# Reading a binder's interface with a blue copper protein

The surface covered by the binder was made mostly of loops, where an exposed phenylalanine lay among arginines, a serine and glutamates. It belonged to a blue (type 1) copper domain-containing protein from Betaproteobacteria. Every structure and binding verdict here came from computation, with no experiment behind it.

Target sequence: MQTKSIARGLRAGLLATALAGGAAVAAEHEVRIVQYAYAPAELTIKAGDTVTWINGEKRVSHSVLFSATGEESERFFPGERWSRTFDQPGRFEYRCGPHPEMKGLVVVEP

Starting binder, 79 residues: SNRELFRRLTATEAGQYASLDLLRERAEEASPDNRSDIEYVIAYMAEAFSSGTFRRHEKRLEGMFVAVMGRWEDEQAAR

A model of the two together, with the target as the first chain:
């Protein structure tokens, strides 16, 4: 009934094949916001991965403002989230628009 | 509760206008940081009312309203 043993073998083989085959599934990552801080503050991902910011505050909105481009997300309120897919390698420094002391970094590897 | 208040106010067109006036009044007495959020919520609600999309955004607008109003109340109690 269950195919778990095939899935376990496929995970090991898929990891090796994904590196060689280029059919790797884009991963999703989370950054939580609590107490006026991004957690984790620094996140390393692969090109093609998506990051989702989740506002864990009780009352306060936040945003993601990328320092190099000035691009800013909409504000997202408690329980809301905002996502971005990173297609290009690089270092993407950001802060909260309304709270400039709140800083984060997304490092995107090839 | 602020959820009940939101639902009661926004149930009618007149109440929708009253909800914006209430938020404007609260913004005048809010901390600068919460005032910024209240003004964001006013703009979003006003757009939803005028464009006829309120029903589509209602749950999100309720959450935003509750957040800024609750923060306003907390700030007043701390004064």
């Amino acid at each position: 009934m269950q195919t778990k043993s095939i899935a376990r073998g496929l995970r090991a083989g898929l990891l090796a094949t994904a590196l060689a085959g280029g059919a790797a599934v884009a991963a999703e990552h989370e950054v939580r916001i609590v107490q006026y801080a991004y957690a984790p503050a620094e996140l390393t991902i692969k090109a093609g991965d998506t990051v989702t910011w989740i506002n864990g505050e009780k009352r306060v909105s936040h945003s993601v403002l990328f320092s190099a481009t000035g691009e800013e997300s909409e504000r997202f309120f408690p329980g809301e989230r905002w996502s971005r897919t990173f297609d290009q390698p690089g270092r993407f420094e950001y802060r909260c628009g309304p709270h400039p002391e709140m800083k984060g970094l997304v490092v995107v590897e090839p | 509760s602020n959820r009940e208040l939101f639902r009661r106010l926004t149930a009618t067109e007149a109440g929708q206008y009253a909800s914006l006036d209430l938020l404007r009044e609260r913004a005048e007495e809010a901390s600068p940081d919460n005032r910024s959020d209240i003004e964001y919520v006013i703009a979003y609600m006003a757009e939803a009312f005028s464009s006829g999309t309120f029903r589509r955004h209602e749950k999100r607008l309720e959450g935003m309203f509750v957040a800024v109003m609750g923060r306003w109340e907390d700030e007043q109690a701390a004064r």

The binder faced this surface with helices 3 and 4. Each variant was built on the baseline, the best design up to that point, and compared with it. All swaps were in the binder.

## The surface around target Arg75 and Phe77

The first variant was Ser36Leu/Arg60Lys/Val66Arg/Gly70Tyr. Binder Ser36 had hydrogen-bonded to target Arg75, while Arg60 had bonded to that residue's backbone and formed salt bridges with target Glu74 and Glu80. Positions 66 and 70 had only grazed target Arg59. The result was a predicted loss. Lys60 kept just the Glu80 bridge and Leu36 just a backbone bond, while Tyr70 rested on Arg59 and Arg66 found no partner. The thinner polar network was a plausible cause, since lysine cannot donate hydrogen bonds as widely as arginine.

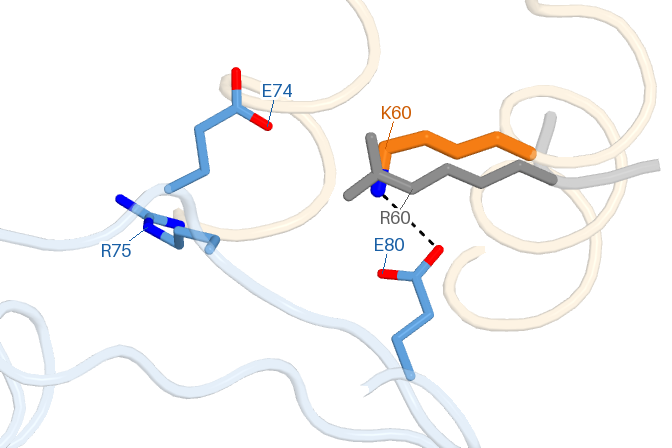
Arg60Lys beside target Glu74, Arg75 and Glu80, with the old side chain gray, the new one orange and target residues blue. Throughout, dashed lines are the polar contacts of just the one model drawn; the text goes by what most predictions agree on, which may be fewer bonds.

Asp37Tyr/Tyr40Phe/Met64Ile changed residues that all lay against target Phe77. Asp37 had also hydrogen-bonded to target Ser61 and paired with Arg75, on which Tyr40 leaned. By the model, this variant was far less likely to bind. No reliable pose emerged, so the cost could not be divided, though losing a carboxylate suited to both serine and arginine was one suspect.

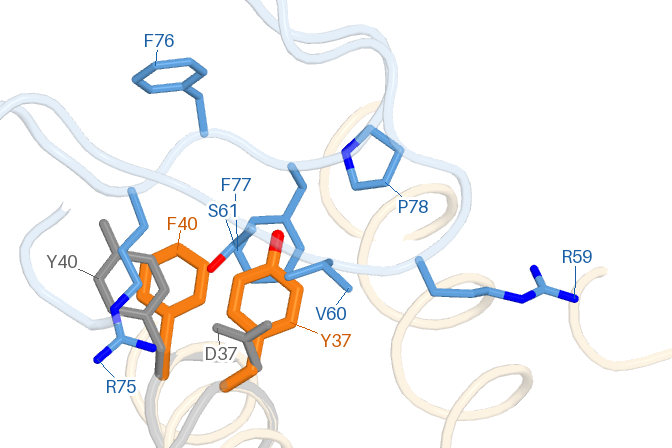
Asp37Tyr and Tyr40Phe laid onto the baseline's pose, near target Ser61, Arg75 and Phe77.

Asp37Glu/Tyr40Thr/Val66Tyr/Ala67Glu revisited that helix 3 pair, along with the peripheral Val66 and with Ala67, which had touched target Arg59 and Pro78. It brought a large predicted loss, and the binder could not be placed with confidence. Keeping an acid at 37 was not enough in this combination.

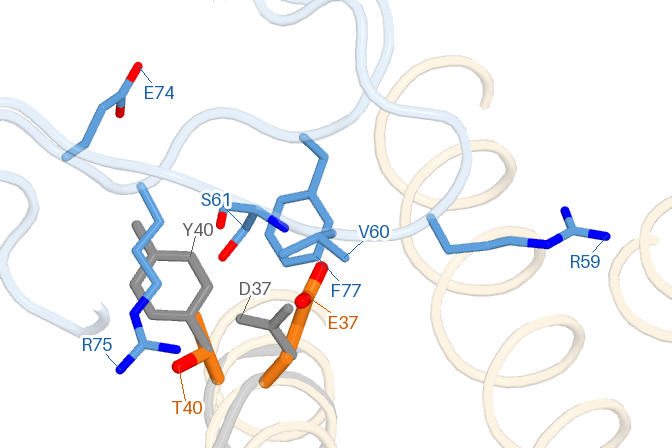
Asp37Glu and Tyr40Thr superimposed on the baseline's pose, with target Ser61, Arg75 and Phe77.

## Helix 4 and the Arg59 loop

Ala67Phe alone enlarged the small side chain beside target Arg59 and Pro78. The swap was predicted to be damaging. The ring kept those neighbours and reached Phe77, and new contacts appeared at binder Asp33 and Arg71. However, binder Val41 left Phe77 and Arg60 stopped packing against Glu80. The bulk may have shifted the fit unfavorably.

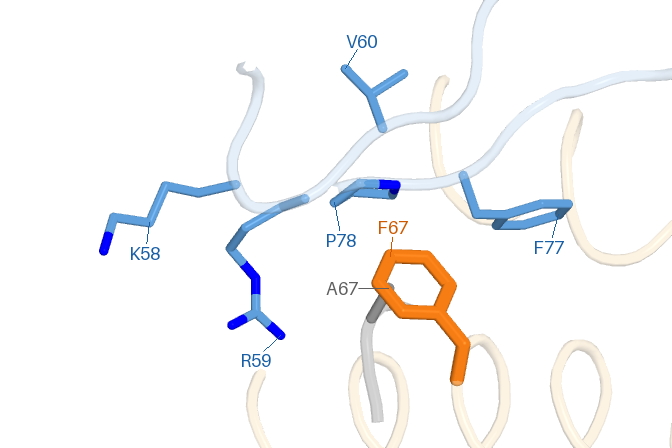
Ala67Phe among target Arg59, Phe77 and Pro78.

Arg71His replaced a residue that had rested on target Arg59 and Val60. This variant was more likely to bind, by the model, and became the baseline. His71 touched only Arg59, and binder Asp37 now also nestled against Ser61. A mostly neutral ring may have eased repulsion between the arginines.

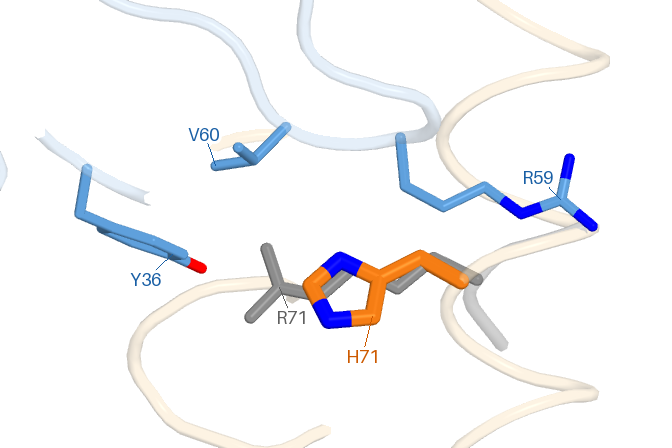
Arg71His next to target Arg59 and Val60.

Glu4Arg/Tyr44Phe/His71Arg changed residues at 4 and 44 that had no steady target contact, and removed the histidine from beside Arg59. The set was predicted to be tolerated, with no real change, so the baseline stood. Arg71 regained Val60, and Asp37 lost its packing on Ser61. Either histidine's advantage depended on context or the other swaps offset its removal.

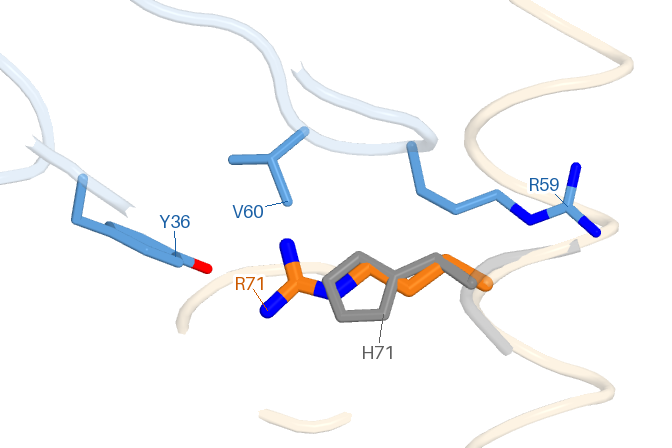
His71Arg with target Tyr36, Arg59 and Val60.

## Helix 3 along Arg75 and His99

In Ser36Asp/Tyr40Lys/Arg60Lys/Val66Gln, the first three positions had all contacted target Arg75, while Val66 had brushed Arg59. The predicted loss was large. Asp36 gained a salt bridge to Arg75, but Lys40 put a positive charge beside that arginine and no longer touched Phe77. Lys60 merely lay against Glu80, and Gln66 stayed marginal. Repulsion and lost salt bridges probably outweighed the new pairing.

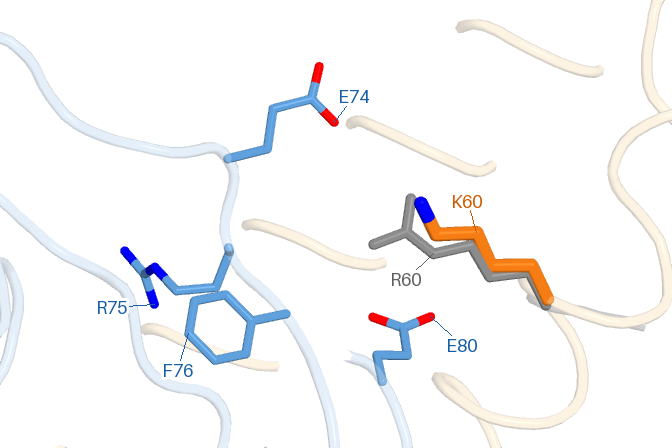
Arg60Lys near target Glu74, Arg75 and Glu80.

Next came Asp33Tyr/Ser36Asn/Val66Phe. Binder Asp33 had hydrogen-bonded to target Tyr36 and His99, binder Ser36 to Arg75, and Val66 had contributed little. The model rated this variant less likely to bind. Tyr33 packed against the aspartate's former partners and bonded to target Glu101. Asn36 held Arg75 without the backbone bond, and Phe66 made no lasting contact. Packing may have been a poor substitute for the original hydrogen bonds.

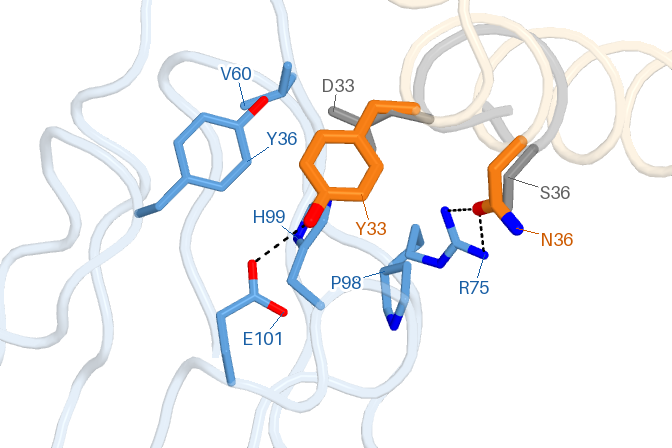
Asp33Tyr and Ser36Asn facing target Tyr36, Arg75, His99 and Glu101.

Tyr40Gln isolated the ring that lay across target Arg75 and Phe77. It was predicted to be severely damaging. Glutamine still touched both residues, so the contacts alone did not explain the result. A broad aromatic face probably suited the flat arginine group and the phenyl ring better than a flexible amide did.

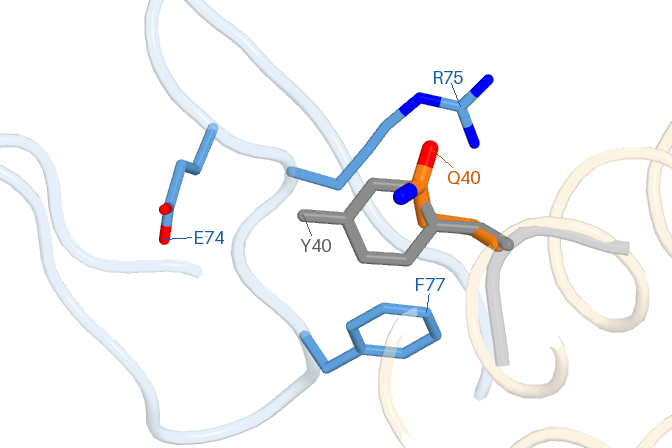
Tyr40Gln beside target Arg75 and Phe77.

## The basic rim at Lys58 and Arg59

Glu28Ala/Tyr44Arg/His71Arg/Asp74Glu combined swaps away from the interface, at 28 and 44, with swaps facing target Arg59, which His71 had touched and Asp74 had paired with. A predicted loss followed. Arg71 and Glu74 preserved those interactions, while Asp37 again lost its packing on Ser61. The contacts offered little explanation, although the added positive charge may have been unwelcome.

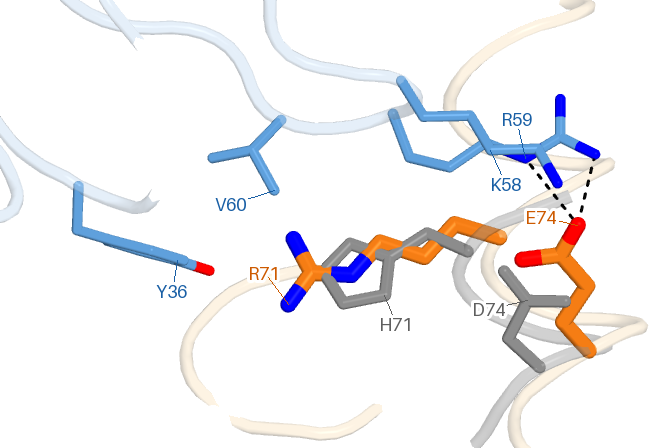
His71Arg and Asp74Glu near target Lys58, Arg59 and Val60.

Gln16Arg/Tyr44Arg/Gly70Glu/Asp74Glu also altered the acid paired with Arg59, plus the glycine that skimmed it. Gln16 and Tyr44 had been out of contact. The combination was predicted to be advantageous and was carried forward. Glu70 formed a salt bridge with Arg59, Glu74 spanned Lys58 and Arg59, and neither new arginine engaged the target. Binder Val68 took over from Val41 on Phe77, and His71 bonded to the Arg59 backbone. Better charge matching was the likely reason, but Tyr44Arg and Asp74Glu had also been in the preceding variant, so neither guaranteed a benefit.

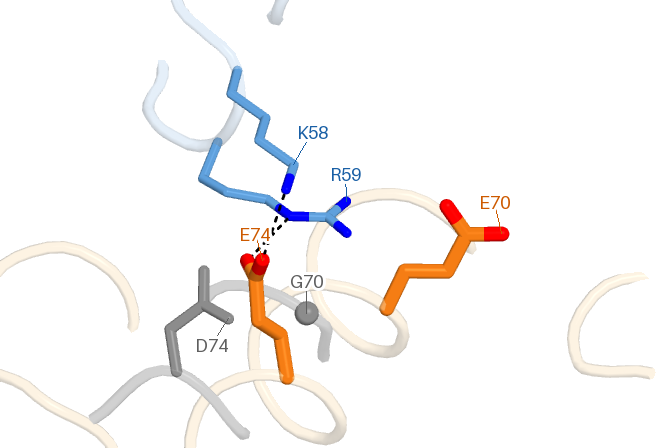
Gly70Glu and Asp74Glu opposite target Lys58 and Arg59.

## From Ser61 across Phe77 to Glu80

Asp37Tyr/Met64Ile/Glu74Asn replaced the aspartate linking target Ser61 and Arg75, the methionine on Phe77 and the binder's glutamate at the basic rim. This variant was much less likely to bind, by the model, and had no dependable pose. Removing acids from both positively charged patches may have left too little to orient the helices.

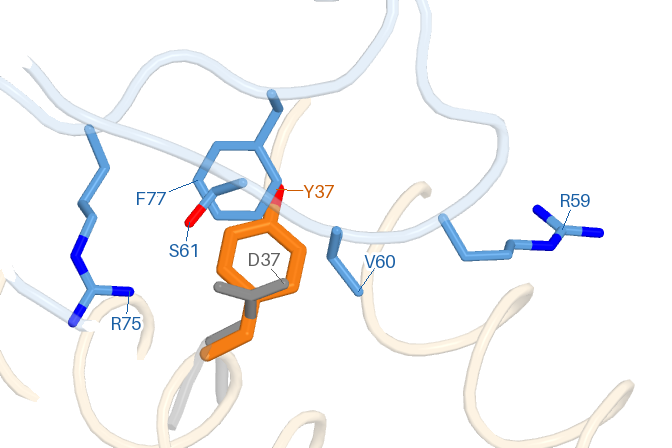
Asp37Tyr laid onto the baseline's pose, near target Ser61, Arg75 and Phe77.

In Glu4Arg/Asp21Glu/Ala67Arg, only Ala67 had been at the interface, by then just brushing target Phe77. The outcome was a predicted gain, and this became the baseline. Arg67 lay along Phe77, hydrogen-bonded to the Pro78 backbone and formed a salt bridge with Glu80. Meanwhile, binder Tyr40 lost Phe77 and His71 lost its backbone bond. Unlike the earlier phenylalanine, arginine offered both a greasy stem and a charged tip. That probably helped, though the remote swaps could not be excluded.

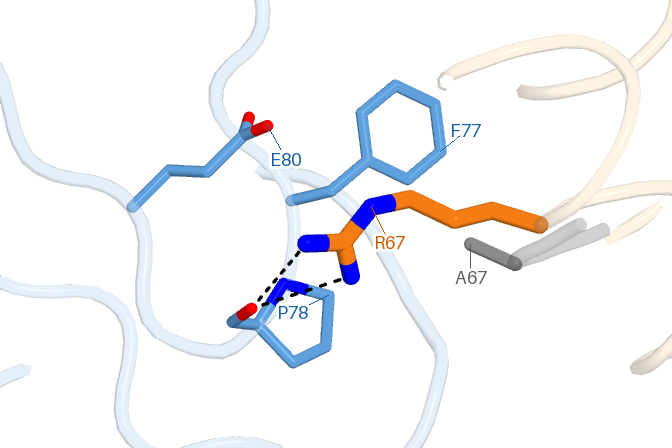
Ala67Arg with target Phe77, Pro78 and Glu80.

Asp37Ile/Arg60Tyr/His71Tyr altered the binder's link to Ser61 and Arg75, its bridge from Glu80 to the Arg75 backbone, and its contact with Arg59. The model predicted a heavy loss and gave no trustworthy pose. Hydrophobic and aromatic replacements presumably could not stand in for the charged pairings.

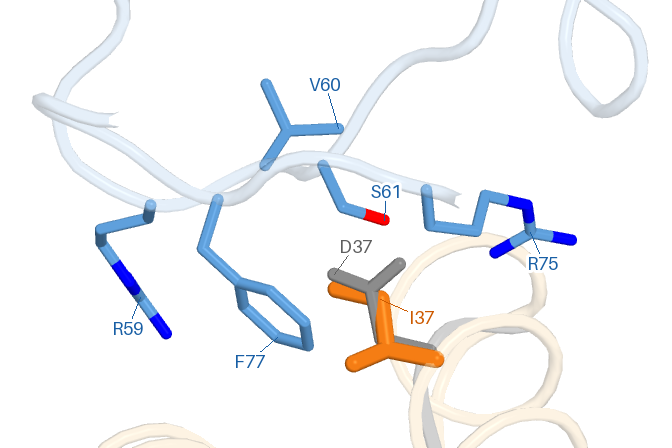
Asp37Ile among target Ser61, Arg75 and Phe77.

Ser36Arg/Asp37Phe/Arg60Asn changed residues that had each formed a polar bond with target Arg75. It was predicted to be highly damaging, and the binder's placement was uncertain. Adding a positive charge near Arg75 while removing its acidic partner could have contributed.

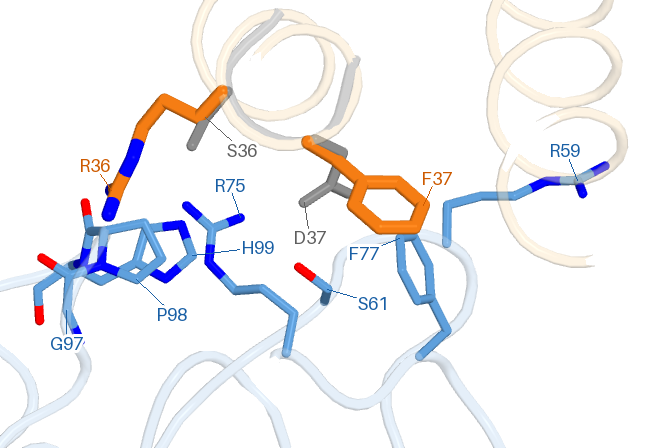
Ser36Arg and Asp37Phe overlaid on the baseline's pose, near target Ser61, Arg75, Phe77 and His99.

Met64Arg/Arg67Tyr/Val68Tyr replaced the helix 4 residues around target Phe77, including the arginine that reached Pro78 and Glu80. Here the predicted loss was steep, with no credible pose. Crowding and the missing salt bridge were both possible causes.

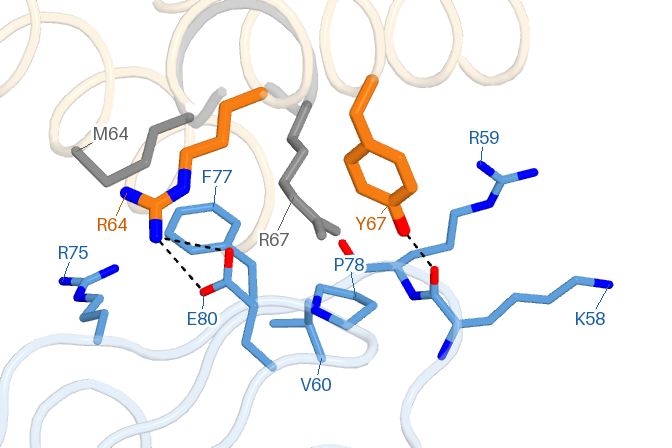
Met64Arg and Arg67Tyr near target Phe77, Pro78 and Glu80.

## The whole interface

The best design carried Glu4Arg/Gln16Arg/Asp21Glu/Tyr44Arg/Ala67Arg/Gly70Glu/Arg71His/Asp74Glu. By the model, it was far more likely to bind than the starting design, and its interface was predicted with confidence.

Final binder: SNRRLFRRLTATEAGRYASLELLRERAEEASPDNRSDIEYVIARMAEAFSSGTFRRHEKRLEGMFVRVMEHWEEEQAAR

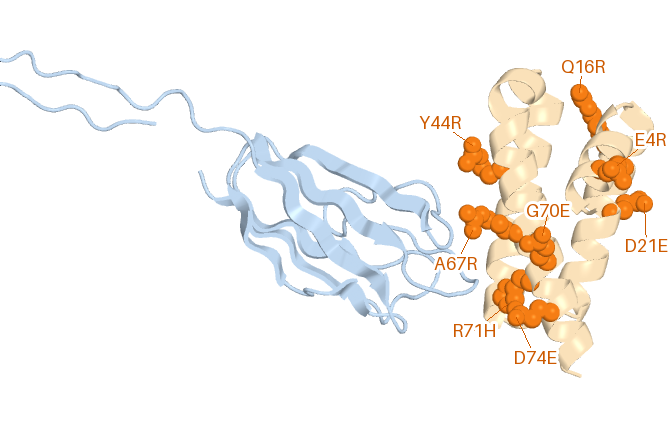
The final complex, with the target pale blue, the binder pale orange and side chains that differ from the start as orange spheres.

On helix 3, the predictions favored aspartate at 37 between target Ser61 and Arg75, and tyrosine at 40 against Arg75. Every variant lacking either had a large predicted loss, although only position 40 was tested alone. Asp33 and Ser36 supplied flanking hydrogen bonds.

On helix 4, they favored arginines at 60 and 67 toward target Glu80 and nearby backbone, with Met64 and Val68 as nonpolar cover for Phe77. The Lys58 and Arg59 rim appeared to suit glutamate at 74 and, with less certainty, histidine at 71. Glu70 arrived with a predicted gain, but its salt bridge was not among the final contacts.

The predictions argued against phenylalanine at 67 and glutamine at 40 and, from combined swaps only, against lysine at 60 or positive side chains at 36 and 40. Overall, they favored matching each charged patch while keeping a close nonpolar fit around Phe77.